Researcher: The target is pyrrolidone-carboxylate peptidase from Eubacterium: MKTLYVGFKGIHNSSNKLVRNLQGEKYFLTNSFEGLKRDIENLVGEYEQVYMFGLDKALKDSVRIEKCAEKDGERIYTQMQLSGIEECLKNNAIPYSVSHNSTHYLCNEAYFYMLKKMNGHVVFVHIPSTKNLTEEMLQKLVLVFEQKG

The starting design is a 93-residue minibinder: MPPPPDQMTLEQISAEFERALELYARVRRRAGPGGAGAPLLSDSAEAREYRRLLRRQVRAQAAAQEDDGLTDAEFEADLDRYFEDSYRRRTGQ

Predicted structure:
């Protein structure tokens, strides 16, 4: 299974930190609408699945799995099966939720473009900010997403 | 009373983003074809409110991304371009 791990640029960004700790192919998006669109358009390679990560500072000790992105009235759902990811999170004692609404802004735009590019073989996971992402939680997330990667 | 930009949740950022987009479109529509830039330069109350919300968005998004990668000016230009592109798509211009 060929997996790509995607985070955002900036060494202080928690998505960047998590992705740097994962073993596998990595890609980091620019933190602007134009820049991330260009980065996704310029991405080359064939991947069977993509895990994208973004930070949400409202999260303290949990993650949120995003089922869809929406742009200009078009909603695209992940075609990846979430039950395996959910089971791995439970087995590693990571609290989580699944969002049935689109996220927004940069993260939503990135997810939308990637879902279109990868024919839905993408899942986006929101994680806590660097302030709240403990080393213990980081290592558990690495175990989860390398098991599914 | 709106929260400080650096303490906004993604949902609060979203709500203000949509308001800024709406204001952009109203000012831009009054300027007509070739009116790109009018929301940043116009002296109307709506344009001033747009610019106030735009500055809040820049600070909120920089804080949400933990202040990596762009200057305030670069972020502002990126948002303004996004709103213009959205306007042109929706109006067929």
């Amino acid at each position: 299974m060929k997996t790509l791990y995607v985070g955002f640029k900036g060494i202080h960004n928690s998505s960047n930190k998590l992705v740097r700790n994962l073993q596998g192919e990595k890609y980091f998006l620019t933190n602007s609408f134009e820049g991330l669109k260009r980065d996704i358009e310029n991405l080359v390679g064939e991947y069977e699945q993509v895990y994208m990560f973004g930070l949400d500072k409202a999260l303290k000790d949990s993650v949120r799995i995003e089922k869809c992105a929406e742009k200009d009235g078009e909603r695209i759902y992940t075609q990846m099966q979430l039950s395996g990811i959910e089971e791995c999170l439970k087995n590693n004692a990571i609290p989580y939720s699944v969002s049935h609404n689109s996220t927004h802004y940069l993260c939503n735009e990135a997810y939308f473009y990637m879902l279109k590019k990868m024919n839905g073989h993408v899942v986006f996971v929101h994680i806590p900010s660097t302030k709240n992402l403990t080393e213990e939680m980081l290592q558990k997330l690495v175990l989860v997403f390398e098991q599914k990667g | 009373m709106p929260p400080p930009p650096d303490q906004m949740t993604l949902e609060q950022i979203s709500a203000e983003f949509e308001r800024a987009l709406e204001l952009y479109a109203r000012v831009r529509r009054r300027a007509g074809p070739g009116g790109a830039g009018a929301p940043l330069l116009s002296d109307s109350a709506e344009a001033r409110e747009y610019r106030r919300l735009l500055r809040r968005q820049v600070r909120a998004q920089a804080a949400a991304q933990e202040d990596d990668g762009l200057t305030d000016a670069e972020f502002e230009a990126d948002l303004d371009r996004y709103f213009e592109d959205s306007y042109r798509r929706r109006t067929g211009q």

How does it sit?

Modeller: Every structure and outcome here is predicted, and none is measured. On binder helix 1, Leu10 rests against target Asp56, Ile13 against target Tyr105, and Phe17 against target Phe33 and Tyr105, while binder Ser14 hydrogen-bonds to target His104. Helix 3 runs from target Ser32, Phe33 and Glu34 towards Glu109, Lys71 and Asp72.

Researcher: I'm curious whether the binder mutations p.Glu66Gln/p.Arg81Met leave the target bound more firmly.

Modeller: No, far less firmly, by prediction. Binder loop residue Glu66 hydrogen-bonds to target Thr130, and Arg81 on helix 3 forms a salt bridge with target Glu34. With both charges removed, no reliable binding arrangement emerges. Methionine cannot form that bridge, but neither mutation can be blamed alone.

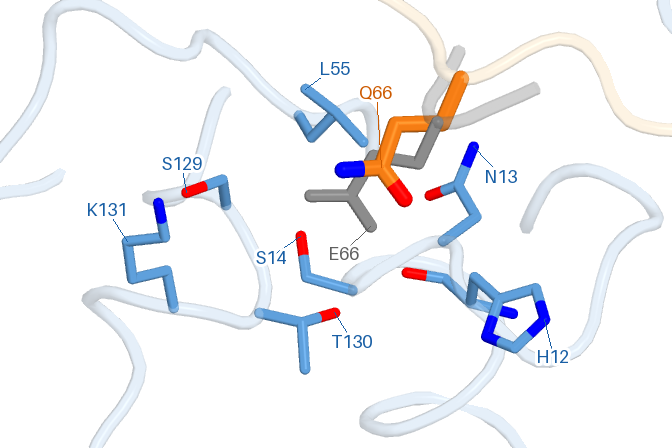
The p.Glu66Gln site near target Ser129, Thr130 and Lys131, with the old side chain gray, the new orange and target residues blue. Here and below, any dashes link polar atoms that lie close in one sampled model; some don't hold up in repeat predictions, and the text doesn't count them.

Researcher: Does p.Asp78Ala improve binding over the current lead, the starting design?

Modeller: No, predicted binding declines sharply. Asp78 on binder helix 3 lies against target Ser32 and Phe33 and hydrogen-bonds to the backbone of Phe33 and Glu34. The variant cannot be placed reliably, probably because alanine's methyl group cannot accept those bonds.

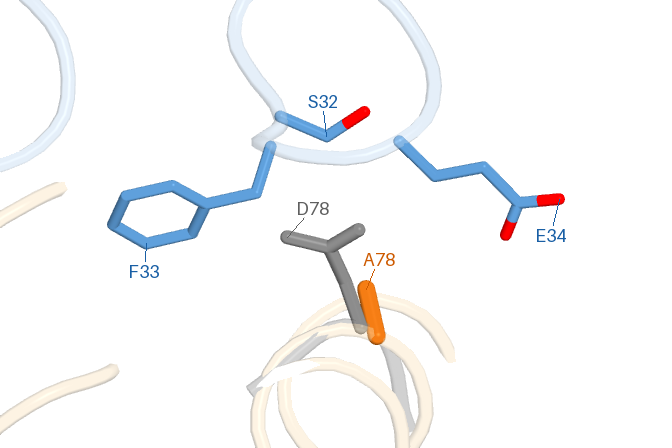
The p.Asp78Ala variant overlaid on the earlier pose, beside target Ser32, Phe33 and Glu34.

Researcher: Is p.Glu18Lys a stronger binder?

Modeller: No, it is predicted to be much weaker. Glu18 on binder helix 1 has no consistent target contact, yet reversing its charge leaves the docking uncertain. The contacts don't explain this.

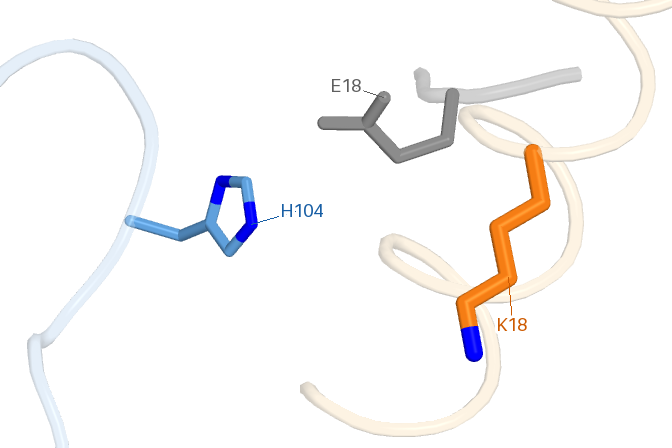
The p.Glu18Lys variant overlaid on the earlier pose, near target His104.

Researcher: Does p.Glu18Gln compromise binding?

Modeller: Yes, severely in the model, again without a dependable placement. Glutamine keeps roughly glutamate's shape without its charge, so negative charge may matter at binder position 18.

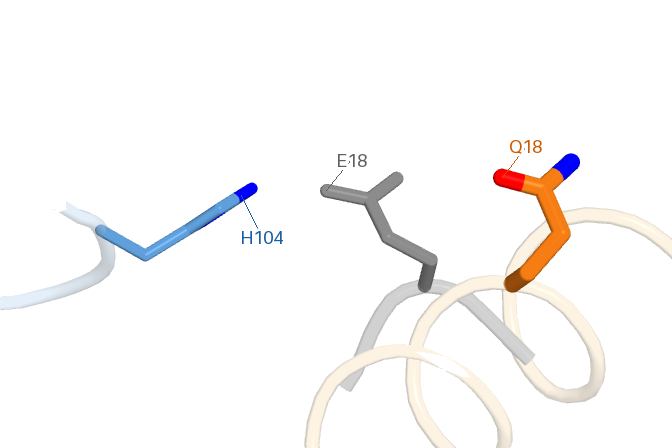
The p.Glu18Gln variant overlaid on the earlier pose, near target His104.

Researcher: Is binding enhanced by p.Glu18Asp/p.Leu79Glu?

Modeller: No, predicted binding is greatly diminished, with no clear binding mode. Leu79 on binder helix 3 leans on target Phe33, a nonpolar ring that glutamate probably suits poorly. Binder position 18 keeps its charge but shortens, which could also contribute.

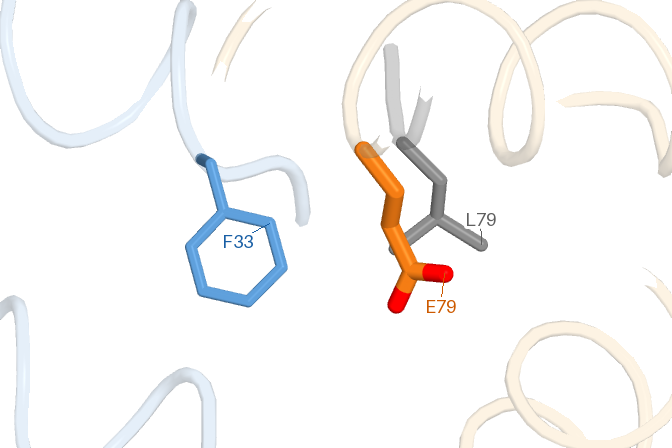
The p.Leu79Glu site with target Phe33.

Researcher: Is p.Met8Ser a stronger binder than the current lead?

Modeller: No, far weaker, as computed. Binder loop residue Met8 only grazes target Lys57, hardly enough to explain why the serine variant finds no convincing fit.

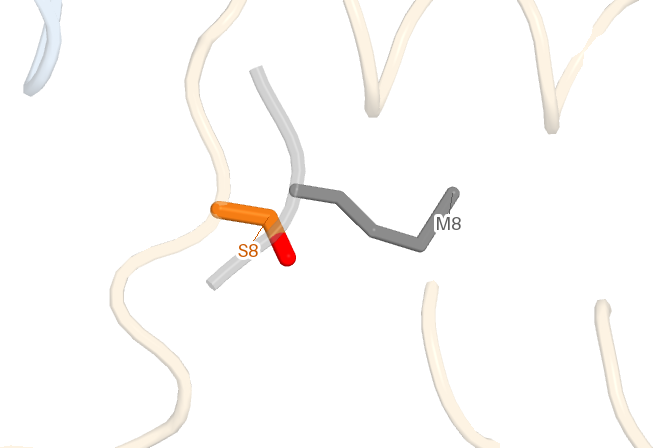
The p.Met8Ser site, with no target residue close enough to draw.

Researcher: Does p.Asp6Glu/p.Phe75Arg leave the target bound more firmly?

Modeller: Yes, far more firmly in the prediction, and it becomes the current lead. Binder loop position 6 keeps its backbone hydrogen bond to target Lys57, and position 75 on helix 3 still just brushes target Asn31. Elsewhere, binder Leu10 and Gln61 gain packing against target Tyr105, with Gln61 also hydrogen-bonding to it. Better seating around that ring may explain the gain, though this step isolates neither mutation.

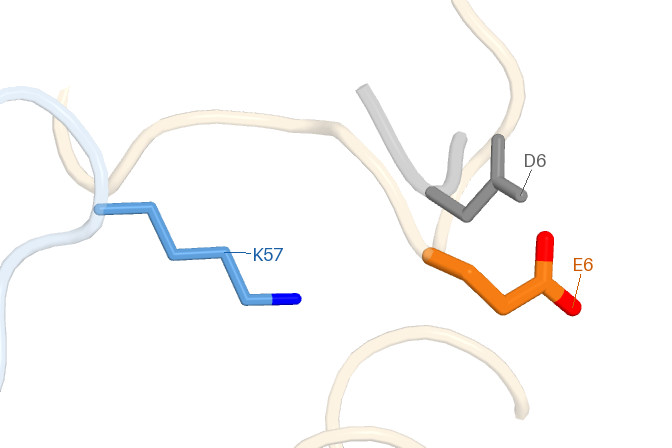
The p.Asp6Glu site with target Lys57.

Researcher: Compared with that lead, does p.Ile13Leu improve binding?

Modeller: Yes, predicted binding improves, and the mutation is kept. Either side chain on binder helix 1 meets target Tyr105, while binder Leu70 loses its packing against target Asn31. Leucine's different branching may fit the ring better or favor the helix.

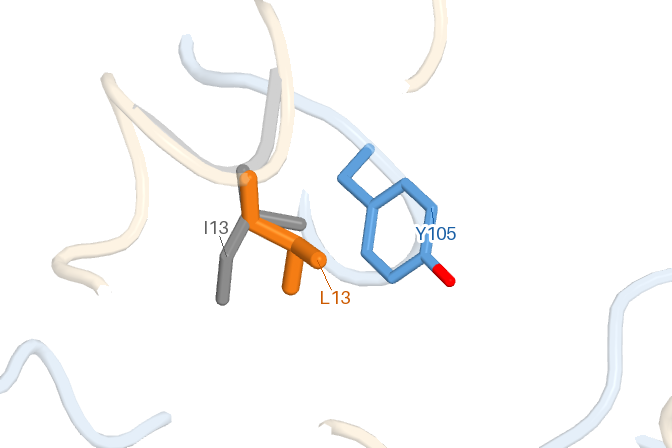
The p.Ile13Leu site with target Tyr105.

Researcher: Is p.Leu70Val a stronger binder?

Modeller: No, it is modelled as weaker. Binder loop residue Leu70 now rests against target Thr30, which valine scarcely reaches. The shorter side chain probably gives up useful packing.

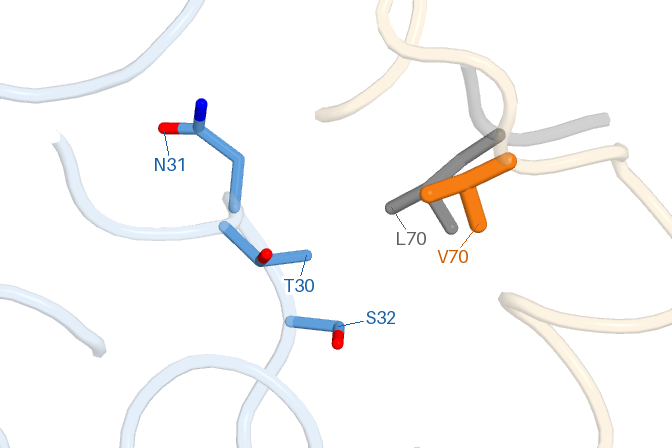
The p.Leu70Val site with target Thr30, Asn31 and Ser32.

Researcher: Does p.Gln57Phe compromise binding relative to the current lead?

Modeller: Yes, predicted binding suffers. Gln57 on binder helix 2 lies against target Tyr105 and hydrogen-bonds to it, whereas phenylalanine holds no lasting contact. This suggests that the polar amide serves better here than an added ring.

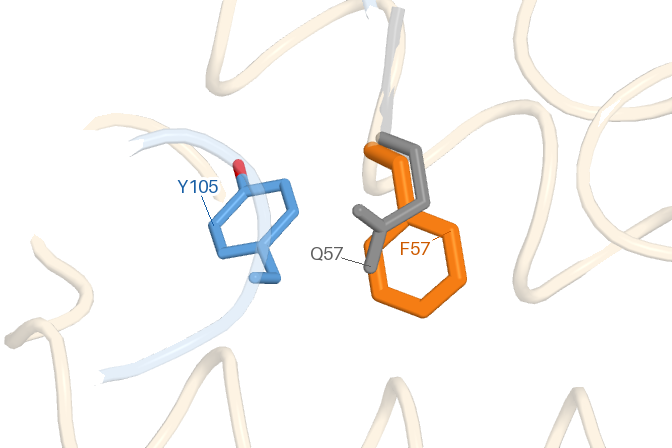
The p.Gln57Phe site with target Tyr105.

Researcher: Is binding enhanced by p.Asp80Gln?

Modeller: Yes, it is predicted to be enhanced, and this mutation carries forward. Neither residue at this helix 3 position steadily touches the target. Binder Leu10 gains packing against target Thr103, and binder Glu18 gains a hydrogen bond to target His104. Binder Ser14 trades its packing and hydrogen bond with that histidine for a bond to its backbone, while binder Tyr82 loses its bond to target Lys71. The benefit seems indirect, perhaps through a shift in seating.

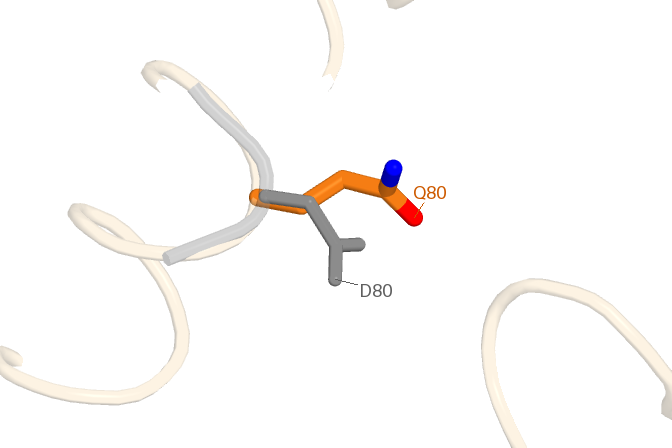
The p.Asp80Gln site, with no target residue close enough to draw.

Researcher: Is p.Tyr82Gln a stronger binder than this new lead?

Modeller: No, weaker, according to the model. On binder helix 3, glutamine retains tyrosine's contact with target Phe33 and hydrogen bond to target Glu109, but loses the packing against Glu109. Binder Arg89 gains packing against target Asp72, apparently too little to make up for the ring's broad surface.

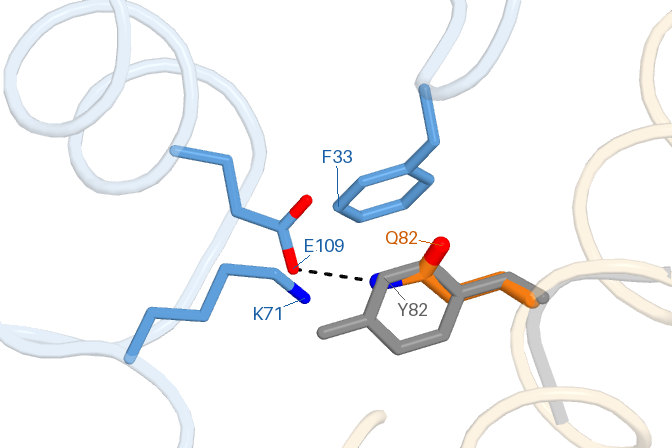
The p.Tyr82Gln site with target Phe33, Lys71 and Glu109.

Researcher: I wonder whether p.Asp78Tyr holds the target more firmly.

Modeller: No, far less firmly as predicted, and its placement is unresolved. Like alanine, tyrosine removes the binder's negative charge near target Glu34, but also the carboxylate that bonds to the target backbone. With small and large replacements both faring badly, those bonds seem to outweigh any repulsion.

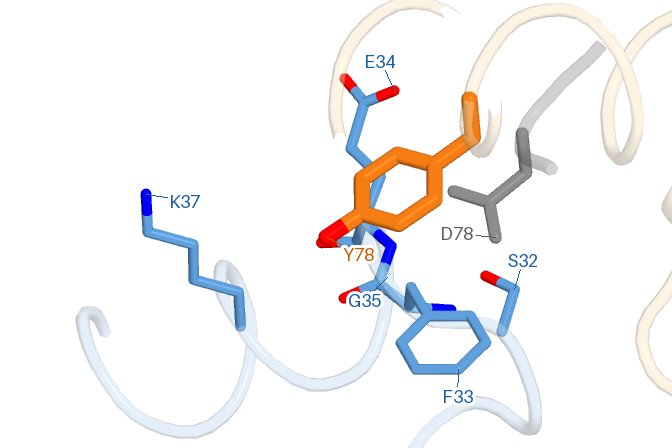
The p.Asp78Tyr site with target Ser32, Phe33, Glu34, Gly35 and Lys37.

Researcher: Does the p.Gln57Tyr version have improved binding?

Modeller: No, computed binding declines steeply. Tyrosine loses binder Gln57's hold on target Tyr105 and only skims target Leu106. Binder Leu10 and Leu13 also lose their packing against target Thr103 and Tyr105, respectively, and binder Glu18 its bond to target His104. As with phenylalanine, an aromatic ring seems a poor fit here.

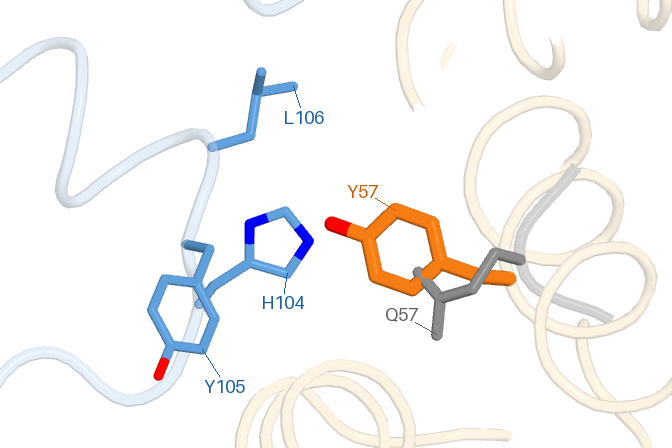
The p.Gln57Tyr site with target His104, Tyr105 and Leu106.

Researcher: Is p.Met8Arg/p.Arg89Ala a stronger binder?

Modeller: No, it is expected to be much weaker. Binder position 8 loses its faint touch on target Lys57. On helix 3, Ala89 gives up arginine's salt bridge to target Asp72, along with its like-charge proximity to target Lys71. Binder Leu10 and Gln57 let go of target Thr103 and Tyr105, while binder Ala63 picks up target Lys57, and binder Asp67 target Gly10 and Ile11. The binder apparently shifts, and either mutation could be responsible.

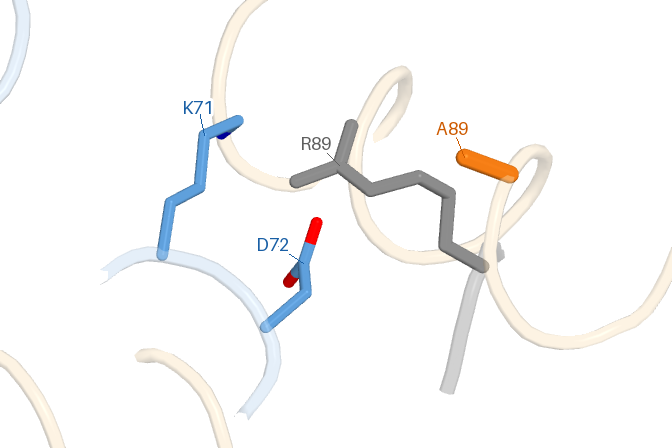
The p.Arg89Ala site with target Lys71 and Asp72.

Researcher: Does p.Leu79Pro compromise binding?

Modeller: Yes, heavily in the prediction, leaving no trustworthy arrangement. Proline probably both distorts binder helix 3 and sacrifices leucine's nonpolar contact with target Phe33.

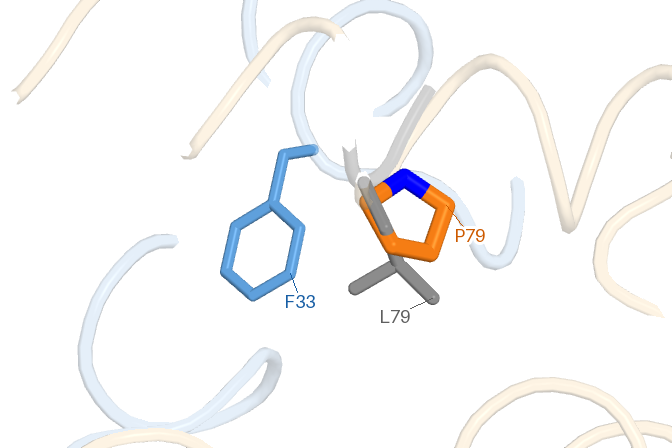
The p.Leu79Pro variant overlaid on the earlier pose, beside target Phe33.

Researcher: Is binding enhanced by p.Glu11Ser?

Modeller: No, predicted binding is essentially unaltered, so the current lead stays. Both side chains on binder helix 1 merely graze target Thr103, consistent with a peripheral position.

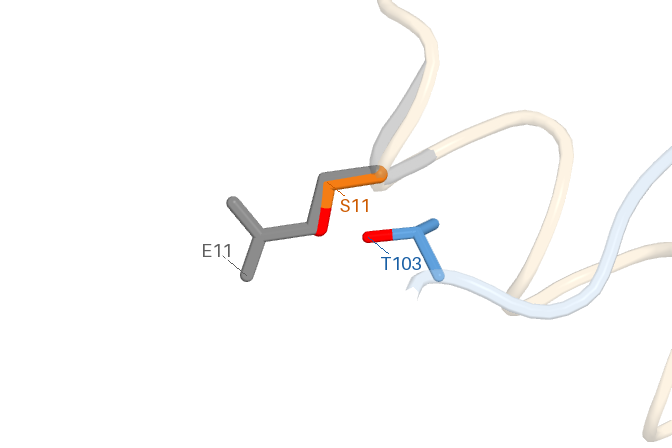
The p.Glu11Ser site with target Thr103.

Researcher: Which design is best overall?

Modeller: The one carrying p.Asp6Glu/p.Ile13Leu/p.Phe75Arg/p.Asp80Gln, predicted to bind far better than the start: MPPPPEQMTLEQLSAEFERALELYARVRRRAGPGGAGAPLLSDSAEAREYRRLLRRQVRAQAAAQEDDGLTDAEREADLQRYFEDSYRRRTGQ

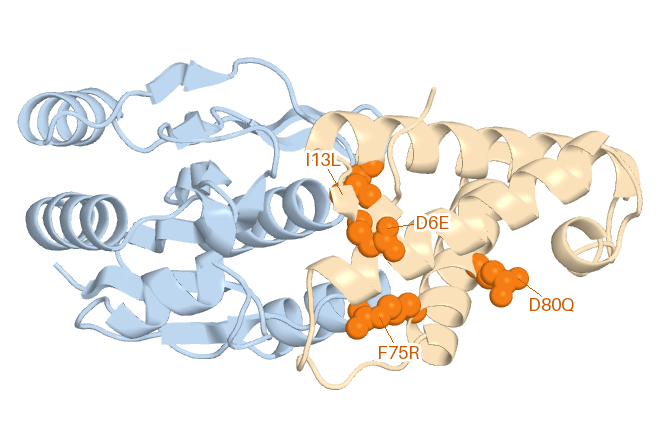
The whole final complex, with the target pale blue, the binder pale orange and side chains differing from the start as orange spheres.

Researcher: What does this target want from a binder?

Modeller: The predictions favor nonpolar packing around two target rings. Target Tyr105 is met by binder Leu10, Leu13 and Phe17, and target Phe33 by binder Phe17, Leu79 and Tyr82. Binder Leu70 adds a loop contact, where leucine does better than the shorter valine.

They also favor well-placed polar groups: binder Asp78 against the backbone of target Phe33 and Glu34, the amides of binder Gln57 and Gln61 at target Tyr105, and binder Ser14 and Glu18 at target His104. Binder Arg81 and Arg89 form salt bridges with target Glu34 and Asp72, though no step isolates either. Binder Gln80 and the Glu6/Arg75 pair appear to help indirectly.

The predictions argue against aromatics at binder position 57, replacing the aspartate at 78, proline and possibly glutamate at 79, glutamine at 82, and losing the negative charge at 18. They also disfavor serine at 8, so a position with little target contact is not necessarily free to change.